Engineer: A tyrosine in a proline-rich loop marks this site on a phage tail protein from Phascolarctobacterium.

The target is: MPTGTINFPSTIPAPNYPLGEELEDSTLRSTFEDGTVQTRQKFTRVRTTYSVEWGNMPDEHKQTLESFYKNDVKGGALAFNWTHPQSGVTKNVRFTEPPKMSLSVTKYWSVSISLQEV

The starting minibinder, 91 residues long, is: SGPDDLPEELEKMSEKELRKTLRKEMRNLRRQKAYYALKGEKGKEVVRLADELIDLYKEFGKASKKEKKKIWKRIMRKLDRMVARQIKLSQ

Backbone model:
């Protein structure tokens, strides 16, 4: 169940590139002098990291995303609710790094964000 | 010097820099085209507009300085249409 009251801005449209998903490696590995490898679970659950991209984000939406990152989630310190664009399932996530934004043409931005389940 | 006018930055690029920039923009459009092609009938307008934009970028790369200004305005207007359709589909 998602928690908290901070939501990813609904005014930002769905991404226009395929969503990337990566599972967290939750294995602790120990190598002994004889070459034996011992493994065990590093984390109690496996988290998913999502890569979300827009190829031509209008400046208005880019400004909304920038403000959300800076002000609403305090530079990535706070988790928020994000609805998966394919499944429609709401996830509680946090930015793993600042949004990457580059001006593609005069009024459109190429935007990439990385979100990890909390 | 409006939002659809050719940016001074693009006018001042070397031939090599411009080729790299145009290649990047066309790659961006091809990625979007492929994504919207998967949406079937709903994505066909975006696919068509992306193809037309790729052709306009190719024409832009070959054009004289004077013609580049005209083609750029066509690129921006068509890009506006594509983005508007993408937003409508996301609603």
């Amino acid at each position: 169940m998602p928690t908290g009251t901070i939501n990813f801005p609904s005014t930002i449209p769905a991404p226009n590139y395929p969503l990337g998903e990566e599972l967290e490696d939750s294995t602790l590995r120990s190598t002994f002098e004889d070459g034996t490898v011992q493994t065990r679970q590093k984390f109690t659950r496996v988290r998913t990291t999502y890569s979300v991209e827009w190829g031509n984000m209008p400046d208005e939406h880019k400004q909304t995303l920038e403000s959300f990152y800076k002000n609403d989630v305090k530079g990535g310190a706070l988790a928020f609710n994000w609805t998966h664009p394919q499944s429609g399932v709401t996830k509680n996530v946090r930015f793993t790094e600042p949004p990457k934004m580059s001006l593609s043409v005069t009024k459109y931005w190429s935007v990439s964000i990385s979100l990890q389940e909390v | 010097s409006g939002p659809d006018d050719l940016p001074e930055e693009l006018e001042k690029m070397s031939e090599k820099e411009l080729r790299k920039t145009l290649r990047k923009e066309m790659r961006n459009l091809r990625r979007q085209k492929a994504y919207y092609a998967l949406k079937g009938e709903k994505g066909k307008e975006v696919v068509r507009l992306a193809d037309e934009l790729i052709d306009l970028y190719k024409e832009f790369g070959k054009a004289s300085k004077k013609e580049k200004k005209k083609i750029w305005k066509r690129i921006m207007r068509k890009l506006d249409r594509m983005v508007a359709r993408q937003i409508k589909l996301s609603q």

Analyst: That tyrosine is target Y17, and binder helix 2 lies against it. Helix 4 covers target P13, P58, V105 and Y108. All structures and binding changes here are computed, not measured.

Engineer: Would the binder mutations M76I and V83L count as affinity maturation?

Analyst: No, predicted affinity erodes sharply. In helix 4, M76 originally rests on target V105 and K107, and V83 on target P58 and Y108. The mutant has no reliable placement, and neither mutation can be blamed alone.

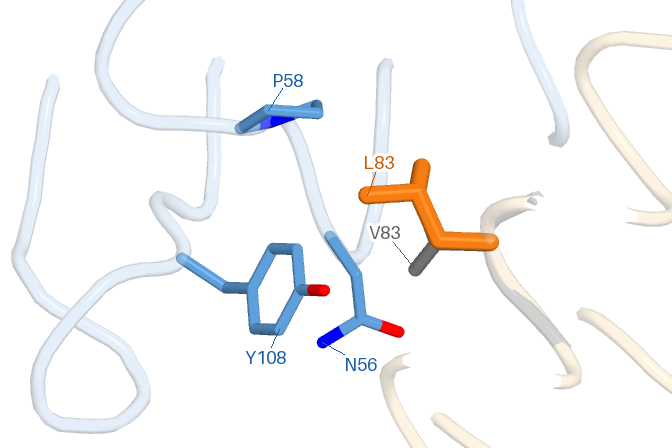
V83L overlaid on the earlier pose near target N56, P58 and Y108, with the old side chain gray, the new orange and the target blue. In every panel, a dashed line is a polar contact in that particular model; a bond that most other predictions lack is treated as absent in the text.

Engineer: What verdict would you give R48K?

Analyst: Neutral; predicted binding is flat. Neither side chain at this helix 3 position keeps contact with the target.

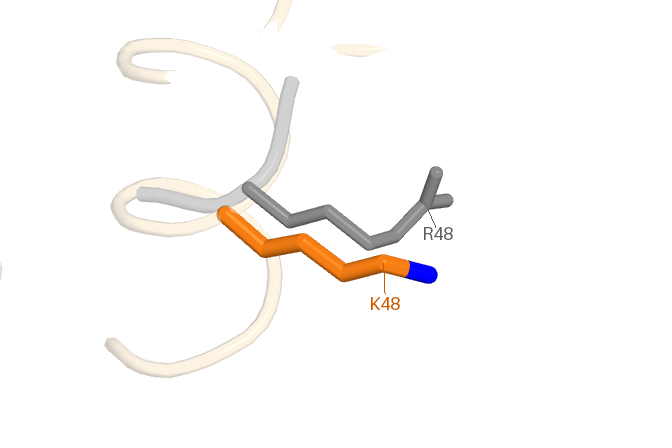
R48K, with no target residue close enough to draw.

Engineer: Evaluate L79V, V83L, Q86E and S90T against the working design, still our starting sequence.

Analyst: They probably underperform it by far. These helix 4 positions originally meet target Y108, P58, P13 and A14 and graze N16; afterwards, the binding arrangement is uncertain. V83L appears in both steep declines, which makes it a suspect without isolating it.

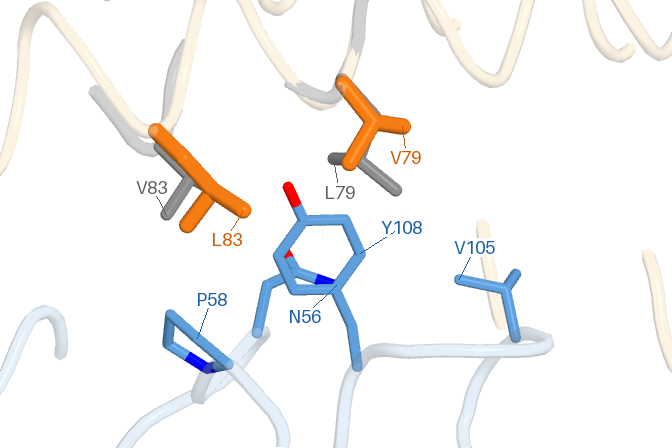
V83L and L79V overlaid on the earlier pose near target N56, P58, V105 and Y108.

Engineer: If we introduce R31Y, should the binder improve?

Analyst: No, expect no meaningful change. This helix 2 position still leans on target Y17 but loses its salt bridge to target E53. New contacts elsewhere, with target V105 and T106, may compensate.

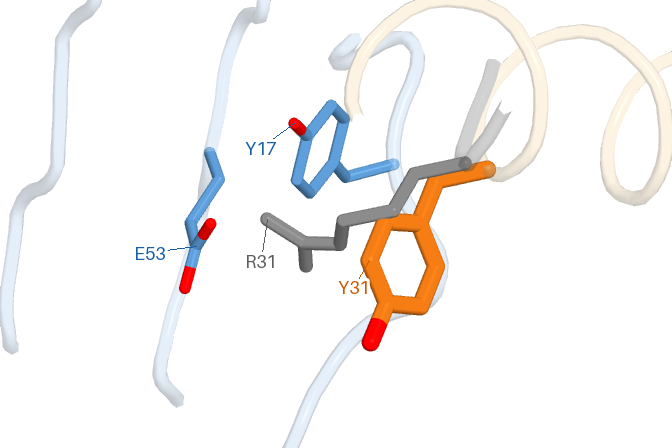
R31Y beside target Y17 and E53.

Engineer: Would L79A mature affinity?

Analyst: Yes, predicted affinity rises, and this becomes the working design. Alanine only grazes target Y108, where leucine sits snugly. Binder L10 and E25 gain contact with target V105, and binder W72 with target T106. Meanwhile, binder D4 loses its salt bridge to target K107, and binder M76 leaves V105. The smaller residue may let its neighbours settle differently.

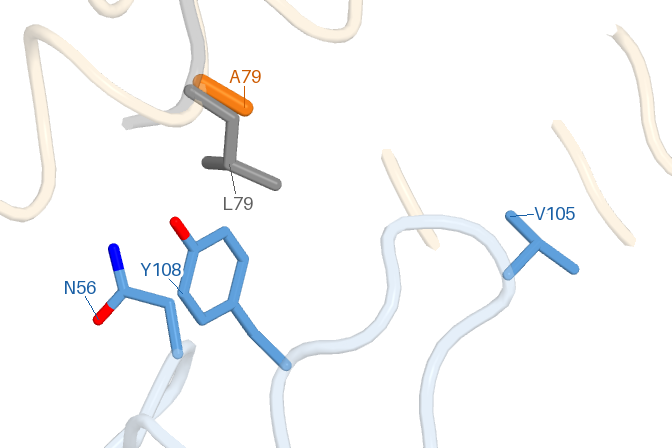
L79A near target N56, V105 and Y108.

Engineer: Your verdict on K12H with R48K?

Analyst: Neutral; modelled binding holds level. These positions, in helices 1 and 3, have no lasting target contact before or after.

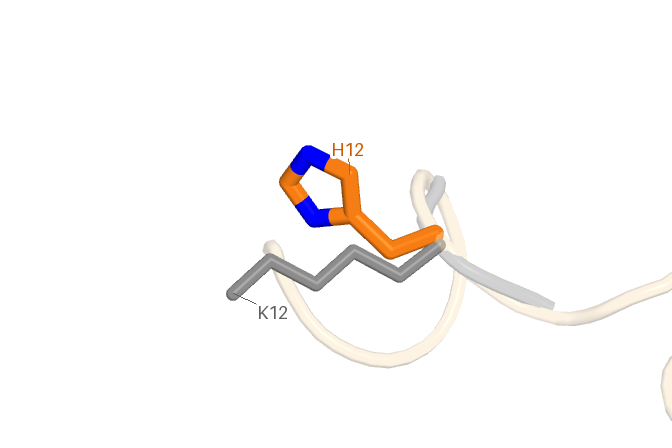
K12H, with no target residue within drawing range.

Engineer: How does N28Y with A79M compare with the working design?

Analyst: It probably falls far short. N28, in helix 2, hydrogen-bonds to target Y17 and the G55 backbone, while binder A79 skims target Y108. With both enlarged, no dependable pose emerges. Crowding is plausible at either position.

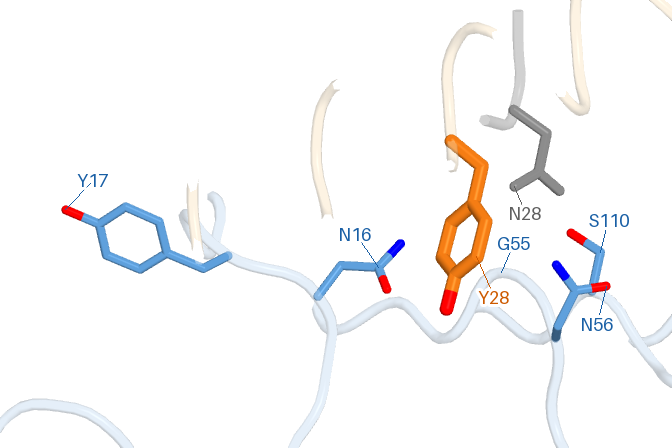
N28Y among target N16, Y17, G55, N56 and S110.

Engineer: Should we expect improvement from L53I, S64D, M76Q and A79L?

Analyst: Yes, improvement is expected, and all four carry forward. Restored L79 lies against target T106 and Y108, while Q76 keeps contact with T106 but leaves target K107. Binder D4 regains its salt bridge, and binder S90 hydrogen-bonds to the target A14 backbone. Positions 53, in helix 3, and 64, in a loop, stay off the interface. No mutation earns sole credit, but position 79 evidently need not be small.

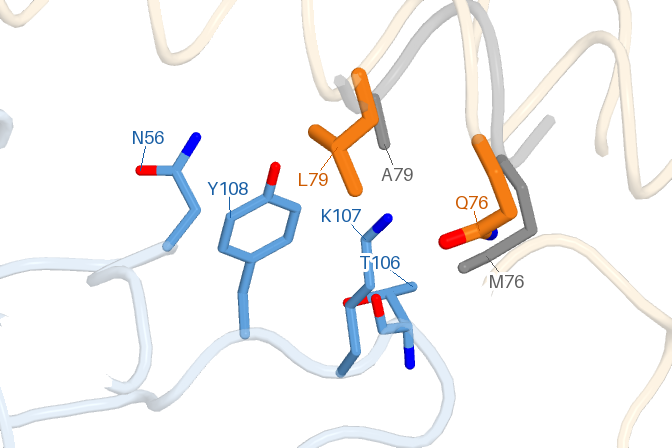
M76Q and A79L near target N56, T106, K107 and Y108.

Engineer: Are Y36Q, Y57T, W72E and V83R affinity-maturing together?

Analyst: No, computed affinity drops steeply, and the binder shifts. Position 36 loses target N16, and 57 its light touch on target T106. E72 forms a salt bridge with target K107 but lacks tryptophan's contact with target V105. R83 keeps target P58 while losing N56 and Y108. Charged groups may be poor substitutes for this nonpolar packing, though the effects cannot be separated.

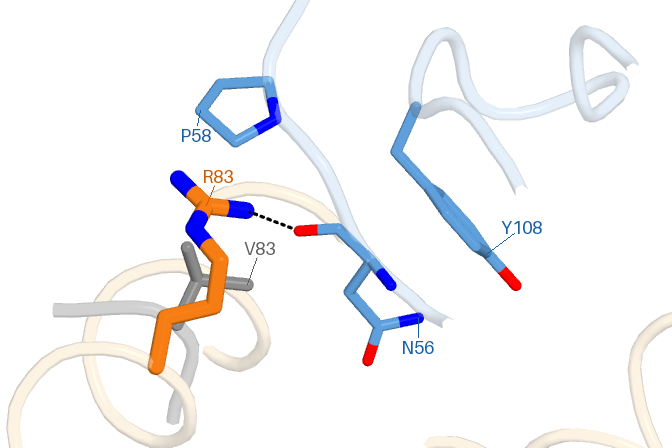
V83R near target N56, P58 and Y108.

Engineer: What is the verdict on K39L?

Analyst: Neutral; expected binding is unchanged. Neither lysine nor leucine steadily engages the target from this spot on helix 2.

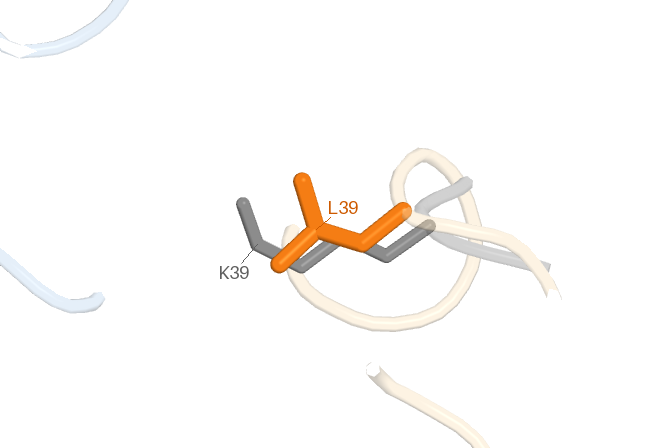
K39L, with no target residue near enough to show.

Engineer: Evaluate the design with N28L and S90G.

Analyst: It probably matches the working design, which stays. Leucine gives up asparagine's hydrogen bonds and only brushes target Y17 and S110. Glycine loses target P13 but still bonds to the A14 backbone through its own. Binder I87 gains target P58, yet the contacts don't fully explain why the losses are tolerated.

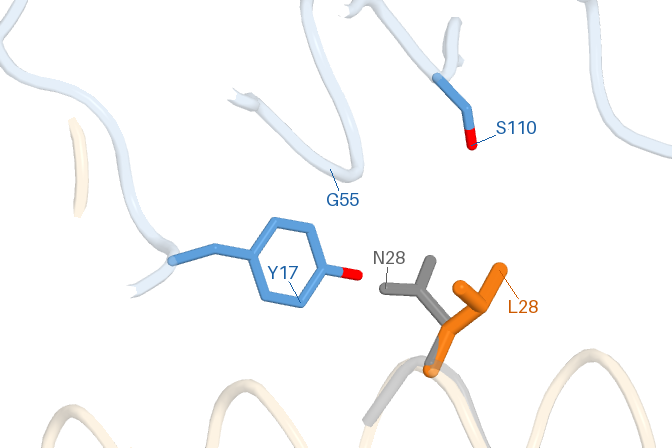
N28L near target Y17, G55 and S110.

Engineer: If we introduce I87F, should the binder improve?

Analyst: No, expect a decline. Both side chains reach target P13 and H61 from helix 4, but binder Q76 loses contact with target T106. The rigid ring may fit less comfortably than isoleucine.

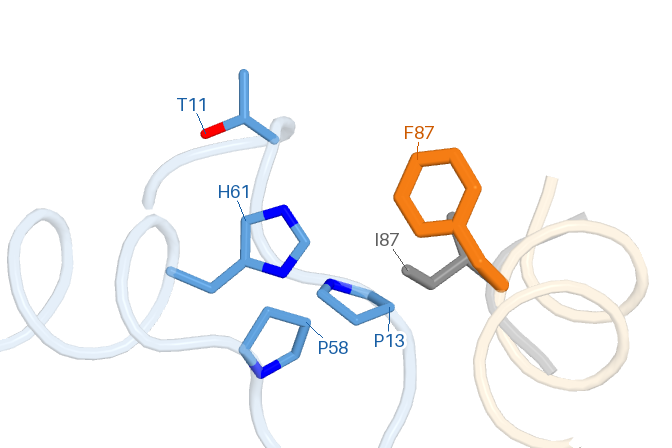
I87F among target T11, P13, P58 and H61.

Engineer: Would R31Y with Y36F mature affinity?

Analyst: No, predicted affinity erodes. These helix 2 positions still touch target Y17 and N16 respectively, but the bridge to target E53 goes. R31Y alone is neutral in the starting design, so the Y36 hydroxyl may matter, although the background differs and no lost hydrogen bond explains it.

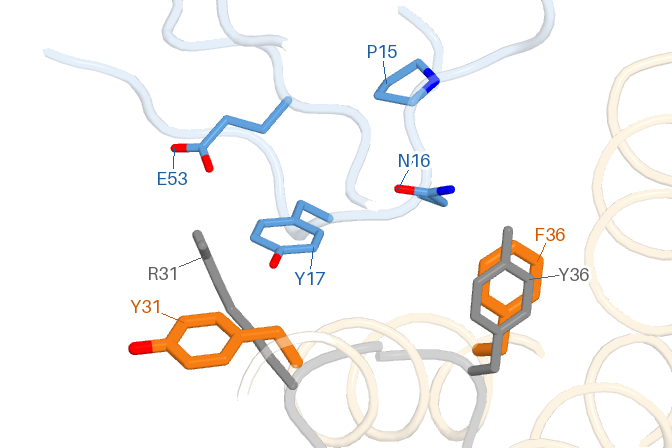
R31Y and Y36F near target P15, N16, Y17 and E53.

Engineer: What verdict does V83A get?

Analyst: Unfavourable; modelled binding goes down. Valine spans target N56, P58 and Y108, whereas alanine reaches only Y108. This lone mutation suggests that valine's methyl groups fill useful space.

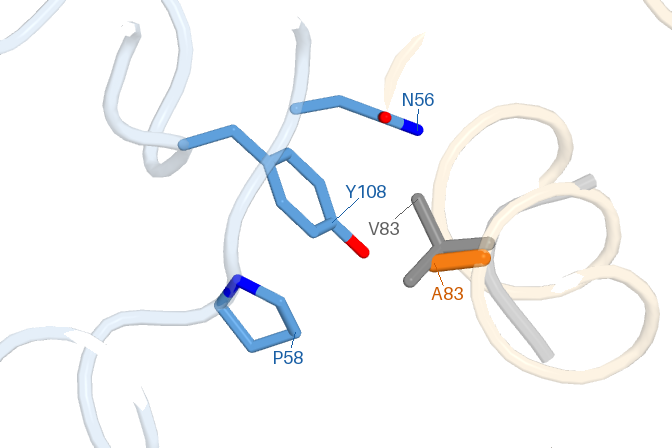
V83A beside target N56, P58 and Y108.

Engineer: Compare R31V plus Y57F with the working design.

Analyst: It probably outperforms it, and both mutations are kept. V31 retains target Y17 without the E53 salt bridge, and F57, in helix 3, still just grazes target T106. Binder Q76 gains a hydrogen bond to the T106 backbone, and binder Q86 switches its bond from target N56 to N16. Binder D4 loses target K107, and binder V83 loses N56. A compact nonpolar group may suit the Y17 ring, but either mutation could be responsible.

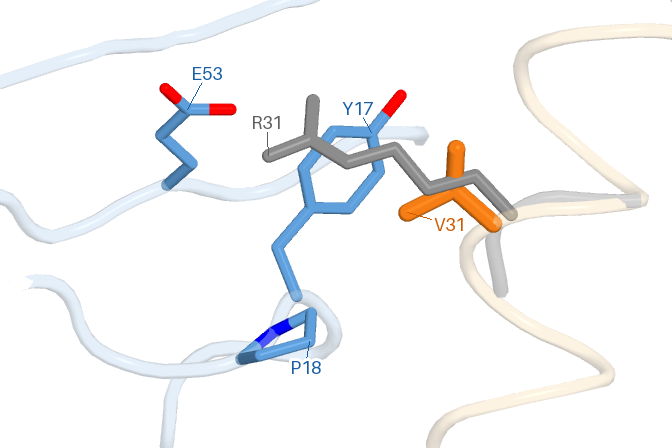
R31V near target Y17, P18 and E53.

Engineer: Should we expect N28D to improve the binder?

Analyst: No, expect it to do worse. Aspartate keeps the hydrogen bond to target Y17 but loses the close fit against Y17 and G55, along with the G55 backbone bond. Binder Q86 also leaves target N16. Aspartate lacks asparagine's donor group, but so does the leucine tolerated alongside S90G, so the added charge may be the larger problem.

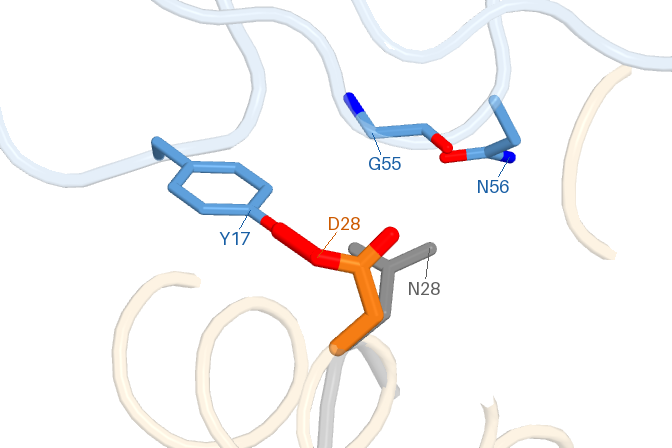
N28D beside target Y17, G55 and N56.

Engineer: Which design is best overall?

Analyst: The one carrying R31V, L53I, Y57F, S64D and M76Q, with leucine back at 79. It is predicted to be far better than the start, with a confidently modelled interface.

Its sequence is: SGPDDLPEELEKMSEKELRKTLRKEMRNLRVQKAYYALKGEKGKEVVRLADEIIDLFKEFGKADKKEKKKIWKRIQRKLDRMVARQIKLSQ

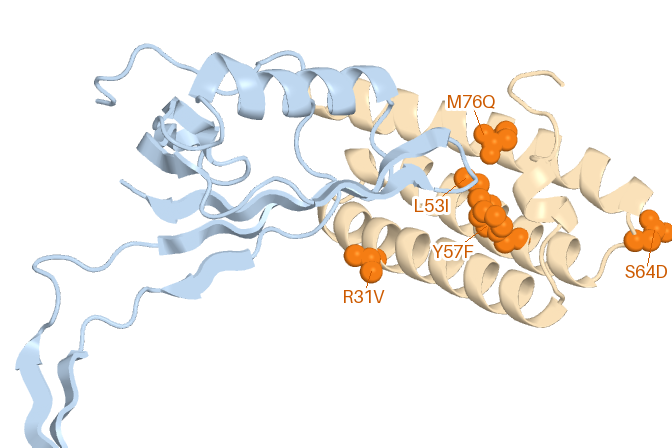
The final complex, with the target pale blue, the binder pale orange and side chains that differ from the start as orange spheres.

Engineer: What does this target want from a binder?

Analyst: The predictions favor two helices that combine close packing with polar contacts. On helix 2, N28, V31, Q32, Y35 and Y36 gather around target N16 and Y17, using neutral amides for hydrogen bonds and nonpolar or aromatic surfaces for packing. Binder E25 bonds to target S104, while a salt bridge to target E53 appears optional.

On helix 4, hydrophobic W72, L79, V83 and I87 cover target V105, T106, Y108, P58 and P13. Acidic D80 pairs with target K107, and binder Q76, Q86 and S90 add hydrogen bonds. Some of these contacts, including those of Q32, Y35 and D80, go untested.

The predictions favor keeping valine at 83 and isoleucine at 87, and avoiding alanine at 83, phenylalanine at 87 and aspartate at 28. Larger residues at 83 and tyrosine at 28 also look risky, though that evidence comes only from combined mutations.